Scientist: The target is a DUF952 domain-containing protein from Gammaproteobacteria.

Target sequence: MSYLYRVVPKKDWIEALSRGRVPRCPADSRRDRVHMNELVDVELVANLWFSVEEEPVALEVDVSGLTECLRWEARAEEPYGIWPNLYVEGIPAERVVRVLQLKKDIGNAGTGGFMLGETFNG

Starting minibinder: MSEVLEIKLSEGLVLEFNKDTRWVTLYKGEKRLRLSDYFVKAAREGQAEKYINRIVAFAYRKFKDDKELLEQAREGFRKIVEIALKQ

Folding the sequences together gives this model.
Amino acid sequence: MSYLYRVVPKKDWIEALSRGRVPRCPADSRRDRVHMNELVDVELVANLWFSVEEEPVALEVDVSGLTECLRWEARAEEPYGIWPNLYVEGIPAERVVRVLQLKKDIGNAGTGGFMLGETFNG
Amino acid sequence: MSEVLEIKLSEGLVLEFNKDTRWVTLYKGEKRLRLSDYFVKAAREGQAEKYINRIVAFAYRKFKDDKELLEQAREGFRKIVEIALKQ
Repeated sequence: MSYLYRVVPKKDWIEALSRGRVPRCPADSRRDRVHMNELVDVELVANLWFSVEEEPVALEVDVSGLTECLRWEARAEEPYGIWPNLYVEGIPAERVVRVLQLKKDIGNAGTGGFMLGETFNG
Repeated sequence: MSEVLEIKLSEGLVLEFNKDTRWVTLYKGEKRLRLSDYFVKAAREGQAEKYINRIVAFAYRKFKDDKELLEQAREGFRKIVEIALKQ
């Protein structure tokens, strides 16, 4: 099984359950594909782009049946790496095998951010 | 308070490590990138540079600053790894 991840506001996952596909964000619509992330990047993505009010979750997506739509591409604006993109209208809800919770870790000084609830604690 | 290490880089870019919470913040003005110490764990496995490269790529997306400025952040992250491994 091959898994990739997408951080979304909770409301977008709820919409996906009713409509069958995860709605695209505006950037994905402009580029006509869906950005995906590896698990290791989920916390960074959540902390870069999401607020507590959005209640972000990380969708764990089985992409093993989508290999013809999956491309690992460099980004023109960045100096490093290749990153996964799914060339689909939206992530099919049936391909989401798990929804990972993100907890806001405030810490003693109030300087923390989102952490995966099922990653190693402690 | 000695719980926060601050590494001042060029052009107002600051890398901050809270030794108590182990959270790292890279910031310039109001723009922020926050991360846990997960790249310290990677350092114990010899993978620190891989994860630092990923962090810098995400910083570029958020800050959209000159590559040379963000390349200075790499050395700051390496220094944080050294300090965190001693804790």

Colleague: Every structure and binding change here is a computational prediction, not an observation.

Scientist: Suppose someone swaps A42S/R54H into the binder. A42 has no steady contact, while R54, on helix 2, forms salt bridges with target E38 and D41 and rests against V40 and W83. Is that a predicted upgrade?

Colleague: No, a downgrade. H54 hydrogen-bonds to target D41 but makes neither salt bridge, probably being too short and mostly uncharged. Binder K50 picks up target E38, apparently without compensating.

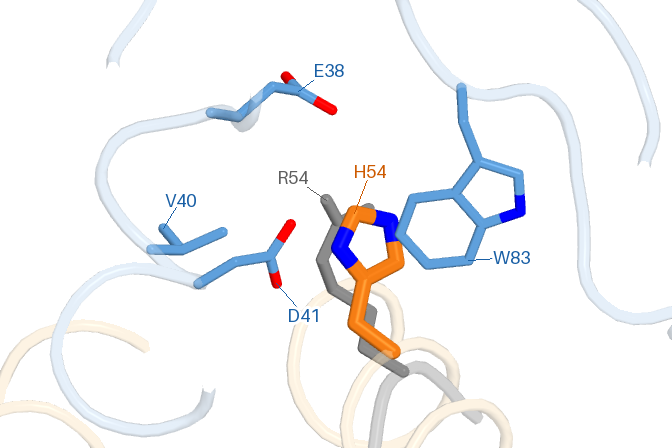
R54H beside target E38, V40, D41 and W83, with the old side chain gray, the new one orange and target residues blue. Dashes in these pictures mark polar contacts in a single prediction; a bond that most other predictions lack is treated as absent in the text.

Scientist: R34, on strand 4, hydrogen-bonds to the backbone of target T111. K62, on helix 2, does likewise with target L48 and touches W49. Is modelled binding better after R34H/K62H?

Colleague: No, it's worse. H34 bonds to target N47 and G112 instead, and H62 keeps only a nonpolar contact with L48. Histidine may lack the reach at either position.

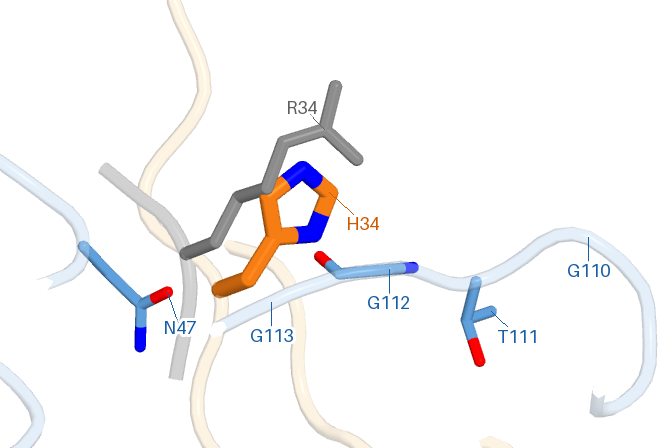
R34H with target N47 and G110 through G113.

Scientist: Loop residue D20 hydrogen-bonds to target N108, and R54 pairs with the target's acids. Say whether D20A/R54K raises predicted binding.

Colleague: It doesn't; it lowers it sharply. A20 loses target N108, although K54 keeps both salt bridges. Charge at 54 seems insufficient: arginine's broad tip may matter, or D20's bond, or both.

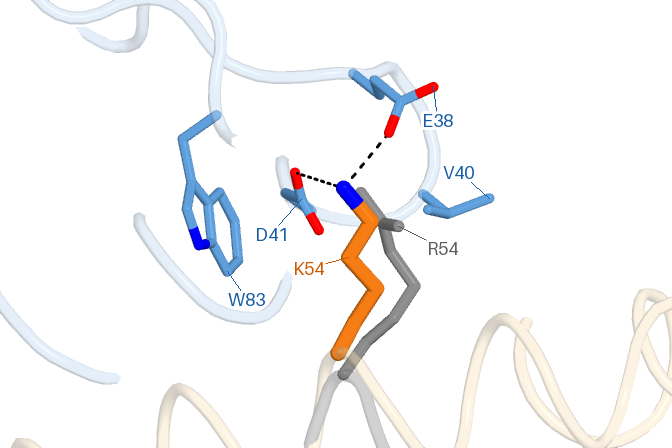
R54K with target E38, V40, D41 and W83.

Scientist: Y51, on helix 2, lies against target V40, and R74, on helix 3, hydrogen-bonds to target Y80. Is computed binding enhanced by Y51S/R74A?

Colleague: No, greatly diminished, and the binder can't be placed reliably. Trimming two large side chains plausibly removes support, but the contacts are unknown.

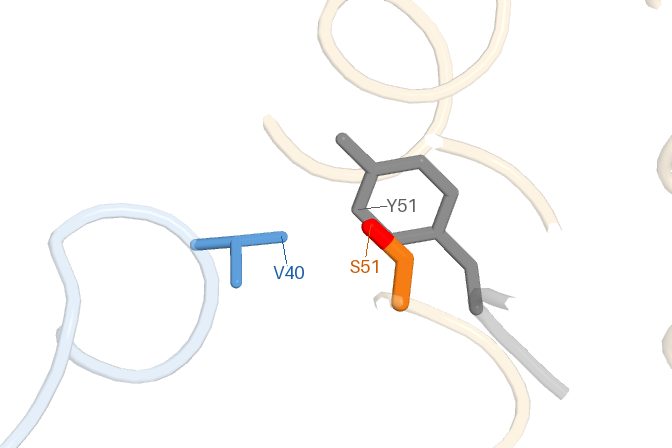
Y51S with target V40.

Scientist: Take F17Y/R34F/R61M. F17 has no steady contact, and R34 bonds to target T111. R61, on helix 2, pairs with target E78 and touches W83, but sits near the like-charged R75. A predicted upgrade?

Colleague: No, a large downgrade. F34 leans on target T111 and G112, and M61 touches only W49. Neither can replace arginine's polar bonds, which likely outweighs any relief from repulsion.

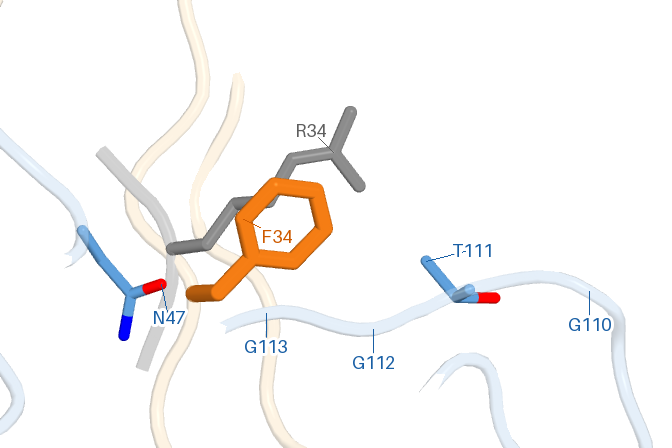
R34F with target N47 and G110 through G113.

Scientist: N18, on strand 2, grazes target T111, while D20 holds target N108 and R54 holds E38 and D41. Is binding expected to be better after N18D/D20E/R54N?

Colleague: No, much worse. D18 loses contact and E20 only brushes target N108. Like histidine, N54 hydrogen-bonds to target D41 without salt bridges, suggesting again that this acidic patch suits arginine, though the blame may be shared.

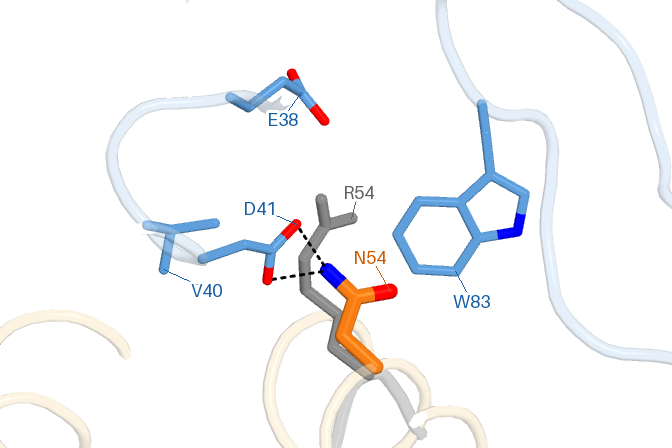
R54N with target E38, V40, D41 and W83.

Scientist: L35, on strand 4, touches target L44. F58, on helix 2, nestles among target D41, L44, V45, L48 and W83. Say whether L35I/F58L raises modelled binding.

Colleague: It does, and both mutations carry forward. I35 still touches target L44, L58 loses L48, and binder R61 gains a hydrogen bond to target H35. Branched isoleucine may suit the strand, but neither mutation is tested alone.

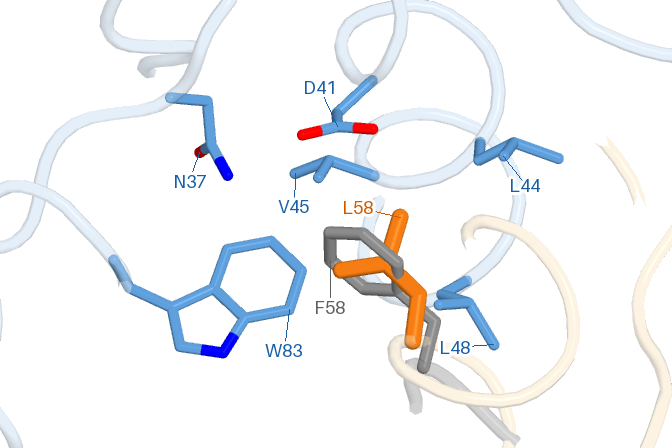
F58L with target N37, D41, L44, V45, L48 and W83.

Scientist: In the best design so far, strand 4's L33 touches target L44 and L48, and R34 bonds to target N47 and the backbone of G110 and G112. Is predicted binding enhanced by L33Y/R34A?

Colleague: No, severely diminished, with no trustworthy placement of the binder. Alanine can't reach for the target's loop, and tyrosine might crowd its leucines, but that is conjecture.

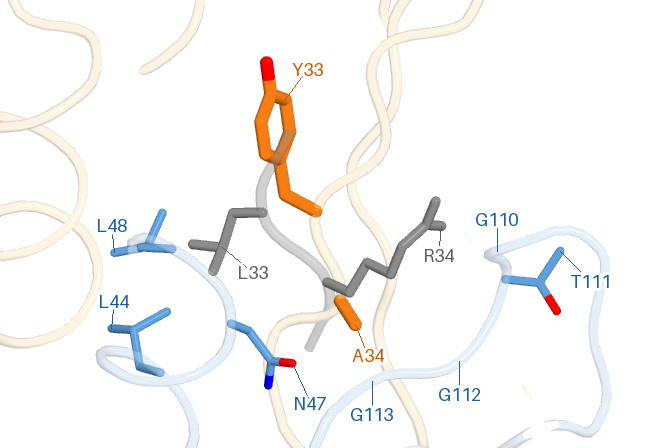
R34A and L33Y with target L44, N47, L48 and G110 through G113.

Scientist: Suppose we swap in Y51R/K62L. Y51 covers target V40 and L44, and K62 bonds to the backbone of target L48. Is that a computed upgrade?

Colleague: No, a steep downgrade. R51 bonds to target V40's backbone but leaves L44, while L62 loses its bond and target W49. Charge probably suits 51's greasy surroundings poorly, and leucine has no amine to offer at 62.

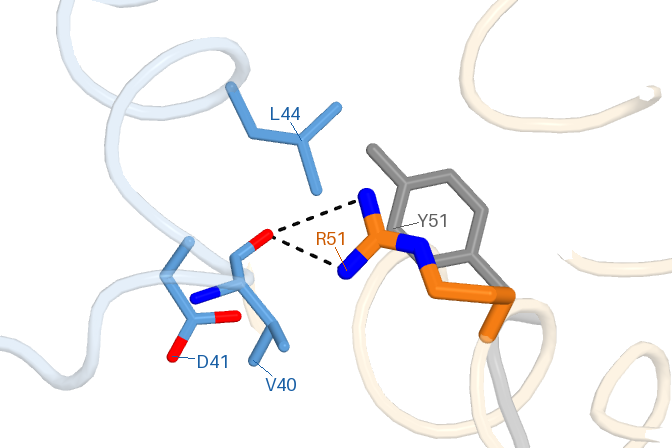
Y51R with target V40, D41 and L44.

Scientist: R34 grips the target's glycine-rich loop, Y51 covers target V40 and L44, and helix 3's K67 touches target P79. Is predicted binding better after R34V/Y51Q/K67H?

Colleague: No, far worse. V34 keeps only its backbone bond to target N47, Q51 loses L44, and H67 just skims E77. All three give up contact, so each may contribute.

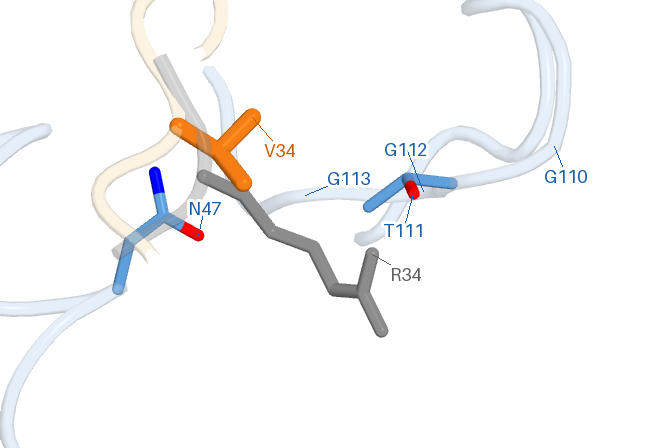
R34V with target N47 and G110 through G113.

Scientist: R61 bonds to target H35 and E78, close to the positive R75, and K62 bonds to target L48. Say whether R61E/K62R raises computed binding.

Colleague: It doesn't; it lowers it. E61 forms a salt bridge with target R75 but abandons H35, E78 and W83. R62 keeps the packing without the backbone bond. One new charge pair apparently can't repay those losses.

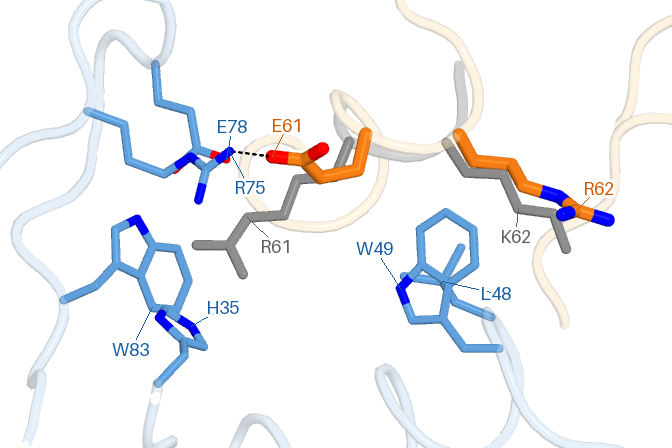
R61E and K62R with target H35, L48, W49, R75, E78 and W83.

Scientist: R34 still holds the target's loop, and Y38, on helix 1, grazes target V40 and E43. Is modelled binding enhanced by R34M/Y38V?

Colleague: No, strongly diminished. V38 settles against target V40, and M34 lies on L44, away from the loop. Length without hydrogen-bond donors seems inadequate at 34, though V38 could also cost something.

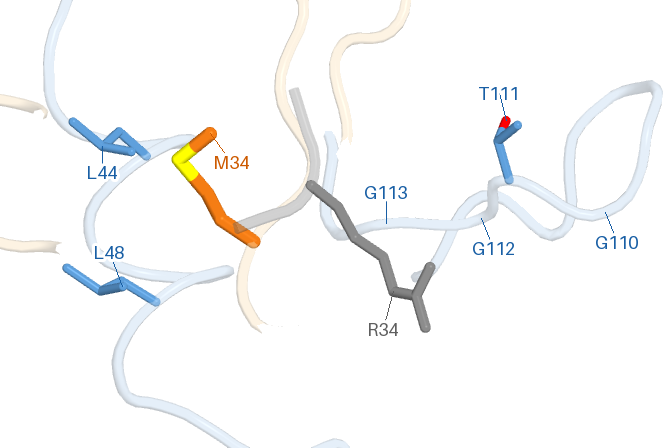
R34M with target L44, L48 and G110 through G113.

Scientist: Consider D37P/L58F. D37, early in helix 1, brushes target M115, and L58 sits among target D41, L44, V45 and W83. A predicted upgrade?

Colleague: Yes, an upgrade, and both are kept. P37 rests on target M115, and F58 regains L48. Binder S36 and Y38 now bond to target N121, and binder K41 reaches G122. Proline may steady the helix's start for these contacts. Since both directions at 58 accompany gains, its own effect is unresolved.

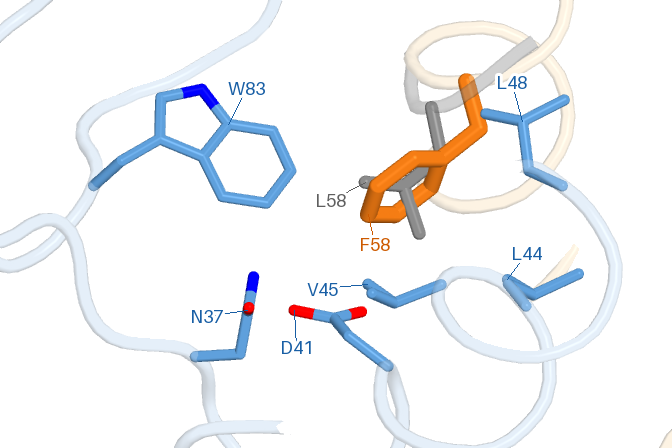
L58F with target N37, D41, L44, V45, L48 and W83.

Scientist: L13 and F17, on strand 2, have no steady target contact, and strand 3's T25 grazes target T111. Is binding expected to be better after L13F/F17Y/T25I?

Colleague: Better, yes, making this the best design so far. I25 sits against target T111, and binder K62 recovers its bond to target L48, lost in the previous step. Extra nonpolar surface may help. F13 and Y17 stay off the interface, so contacts can't explain their part.

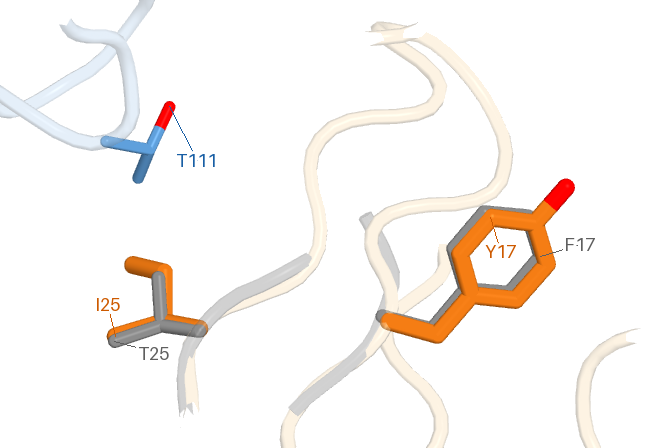
T25I and F17Y with target T111.

Scientist: L33 now touches target L48, R34 touches N47 and bonds to T111, and R74 only skims Y80. Say whether L33I/R34Y/R74K raises predicted binding.

Colleague: It doesn't; it lowers it greatly. I33 keeps target L48, K74 loses contact, and Y34 touches N47 and G112 without the T111 bond. The binder's bonds to target N121 vanish too, so the disturbance may spread along this edge.

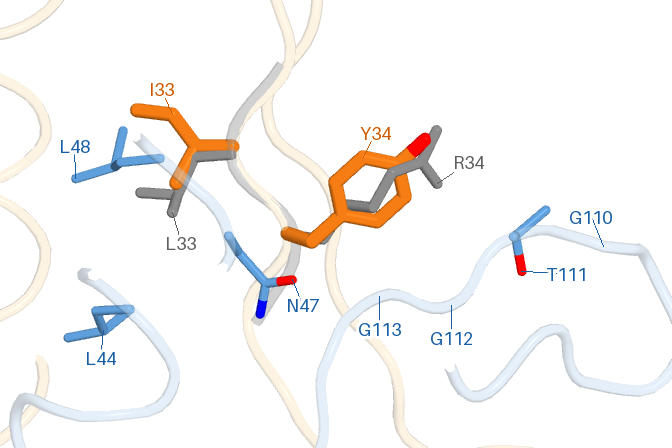
R34Y and L33I with target L44, N47, L48 and G110 through G113.

Scientist: Loop residue S36 bonds to target E43 and N121, Y38 touches target V40 and F120, and F58 fills the target's hydrophobic patch. Is computed binding enhanced by S36E/Y38I/F58M?

Colleague: No, heavily diminished, and the binder's position becomes uncertain. Glutamate could repel target E43, and two aromatic rings are gone, but no dependable structure supports either explanation.

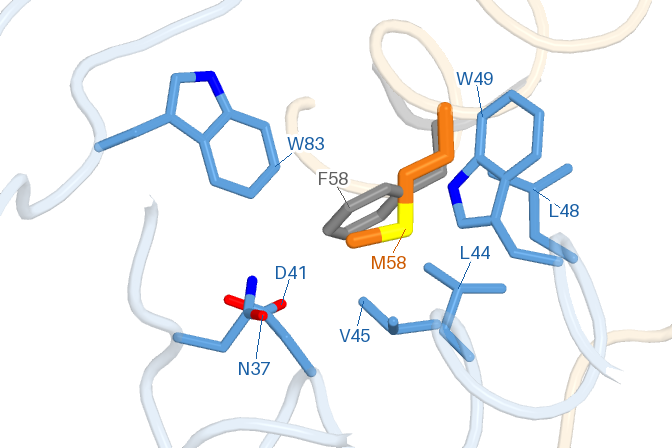
F58M with target N37, D41, L44, V45, L48, W49 and W83.

Scientist: Suppose we try I55V/R61Y. I55, on helix 2, touches target L44, while R61 pairs with target E78 and lies against W49, R75 and W83. Is that a modelled upgrade?

Colleague: No, a downgrade. V55 keeps target L44, and Y61 touches W49 and E78 without a salt bridge. As with methionine and glutamate, losing that pairing is a plausible cost.

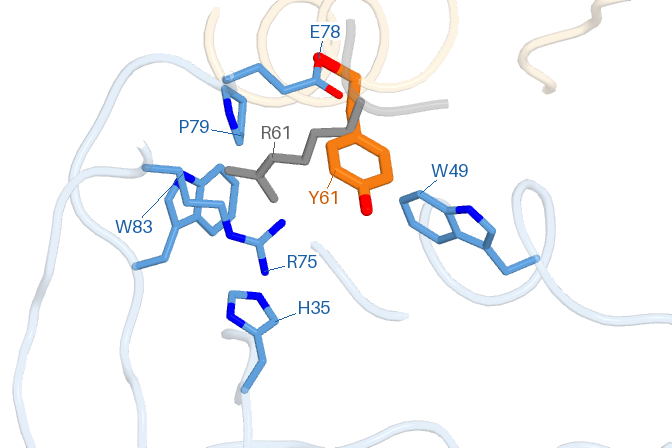
R61Y with target H35, W49, R75, E78, P79 and W83.

Scientist: R34 bonds to target T111. K41, on helix 1, bonds to target F120's backbone and touches N121 and G122. K86 has no steady contact. Is predicted binding better after R34F/K41Q/K86S?

Colleague: No, much worse. F34 lies along the target's loop without bonding, Q41 barely reaches target N121, and binder S36 and Y38 lose their bonds to it. Both R34 and K41 probably help fasten this edge.

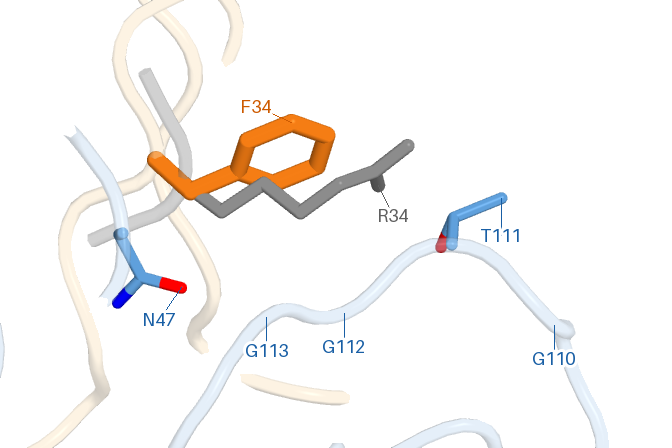
R34F with target N47 and G110 through G113.

Scientist: Which design comes out best overall?

Colleague: The one carrying L13F/F17Y/T25I/L35I/D37P, with F58 restored. It is predicted to bind far better than the start, with a confidently modelled interface.

Final sequence: MSEVLEIKLSEGFVLEYNKDTRWVILYKGEKRLRISPYFVKAAREGQAEKYINRIVAFAYRKFKDDKELLEQAREGFRKIVEIALKQ

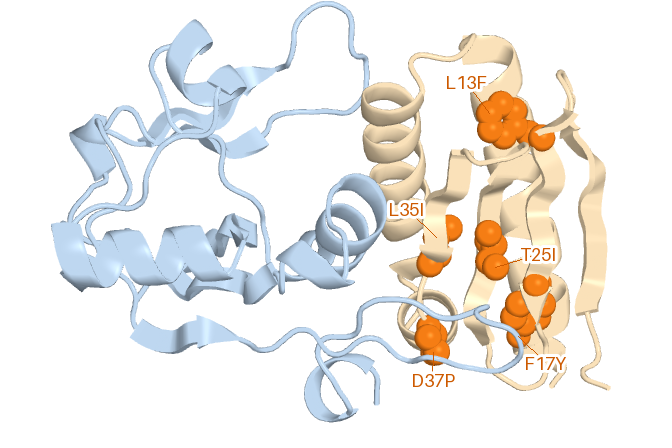
The final complex, with the target pale blue, the binder pale orange and side chains that differ from the start as orange spheres.

Scientist: So what does this target want from a binder?

Colleague: The predictions favor a hydrophobic center: binder L33, I35, Y51, I55 and phenylalanine or leucine at 58, covering target V40, L44, V45, L48 and W83. Around it they favor long, positive side chains: R54 for target E38 and D41, R61 for E78, K62 for L48's backbone, and R34 for the backbone of the glycine-rich loop. At the edge, binder I25 meets target T111, P37 meets M115, and S36, Y38 and K41 hold the target's C-terminal end.

They disfavor replacing those arginines, especially R34, shortening or charging Y51, and trading hydrogen bonds for packing alone. Because every step combines mutations, each single-position preference remains an inference.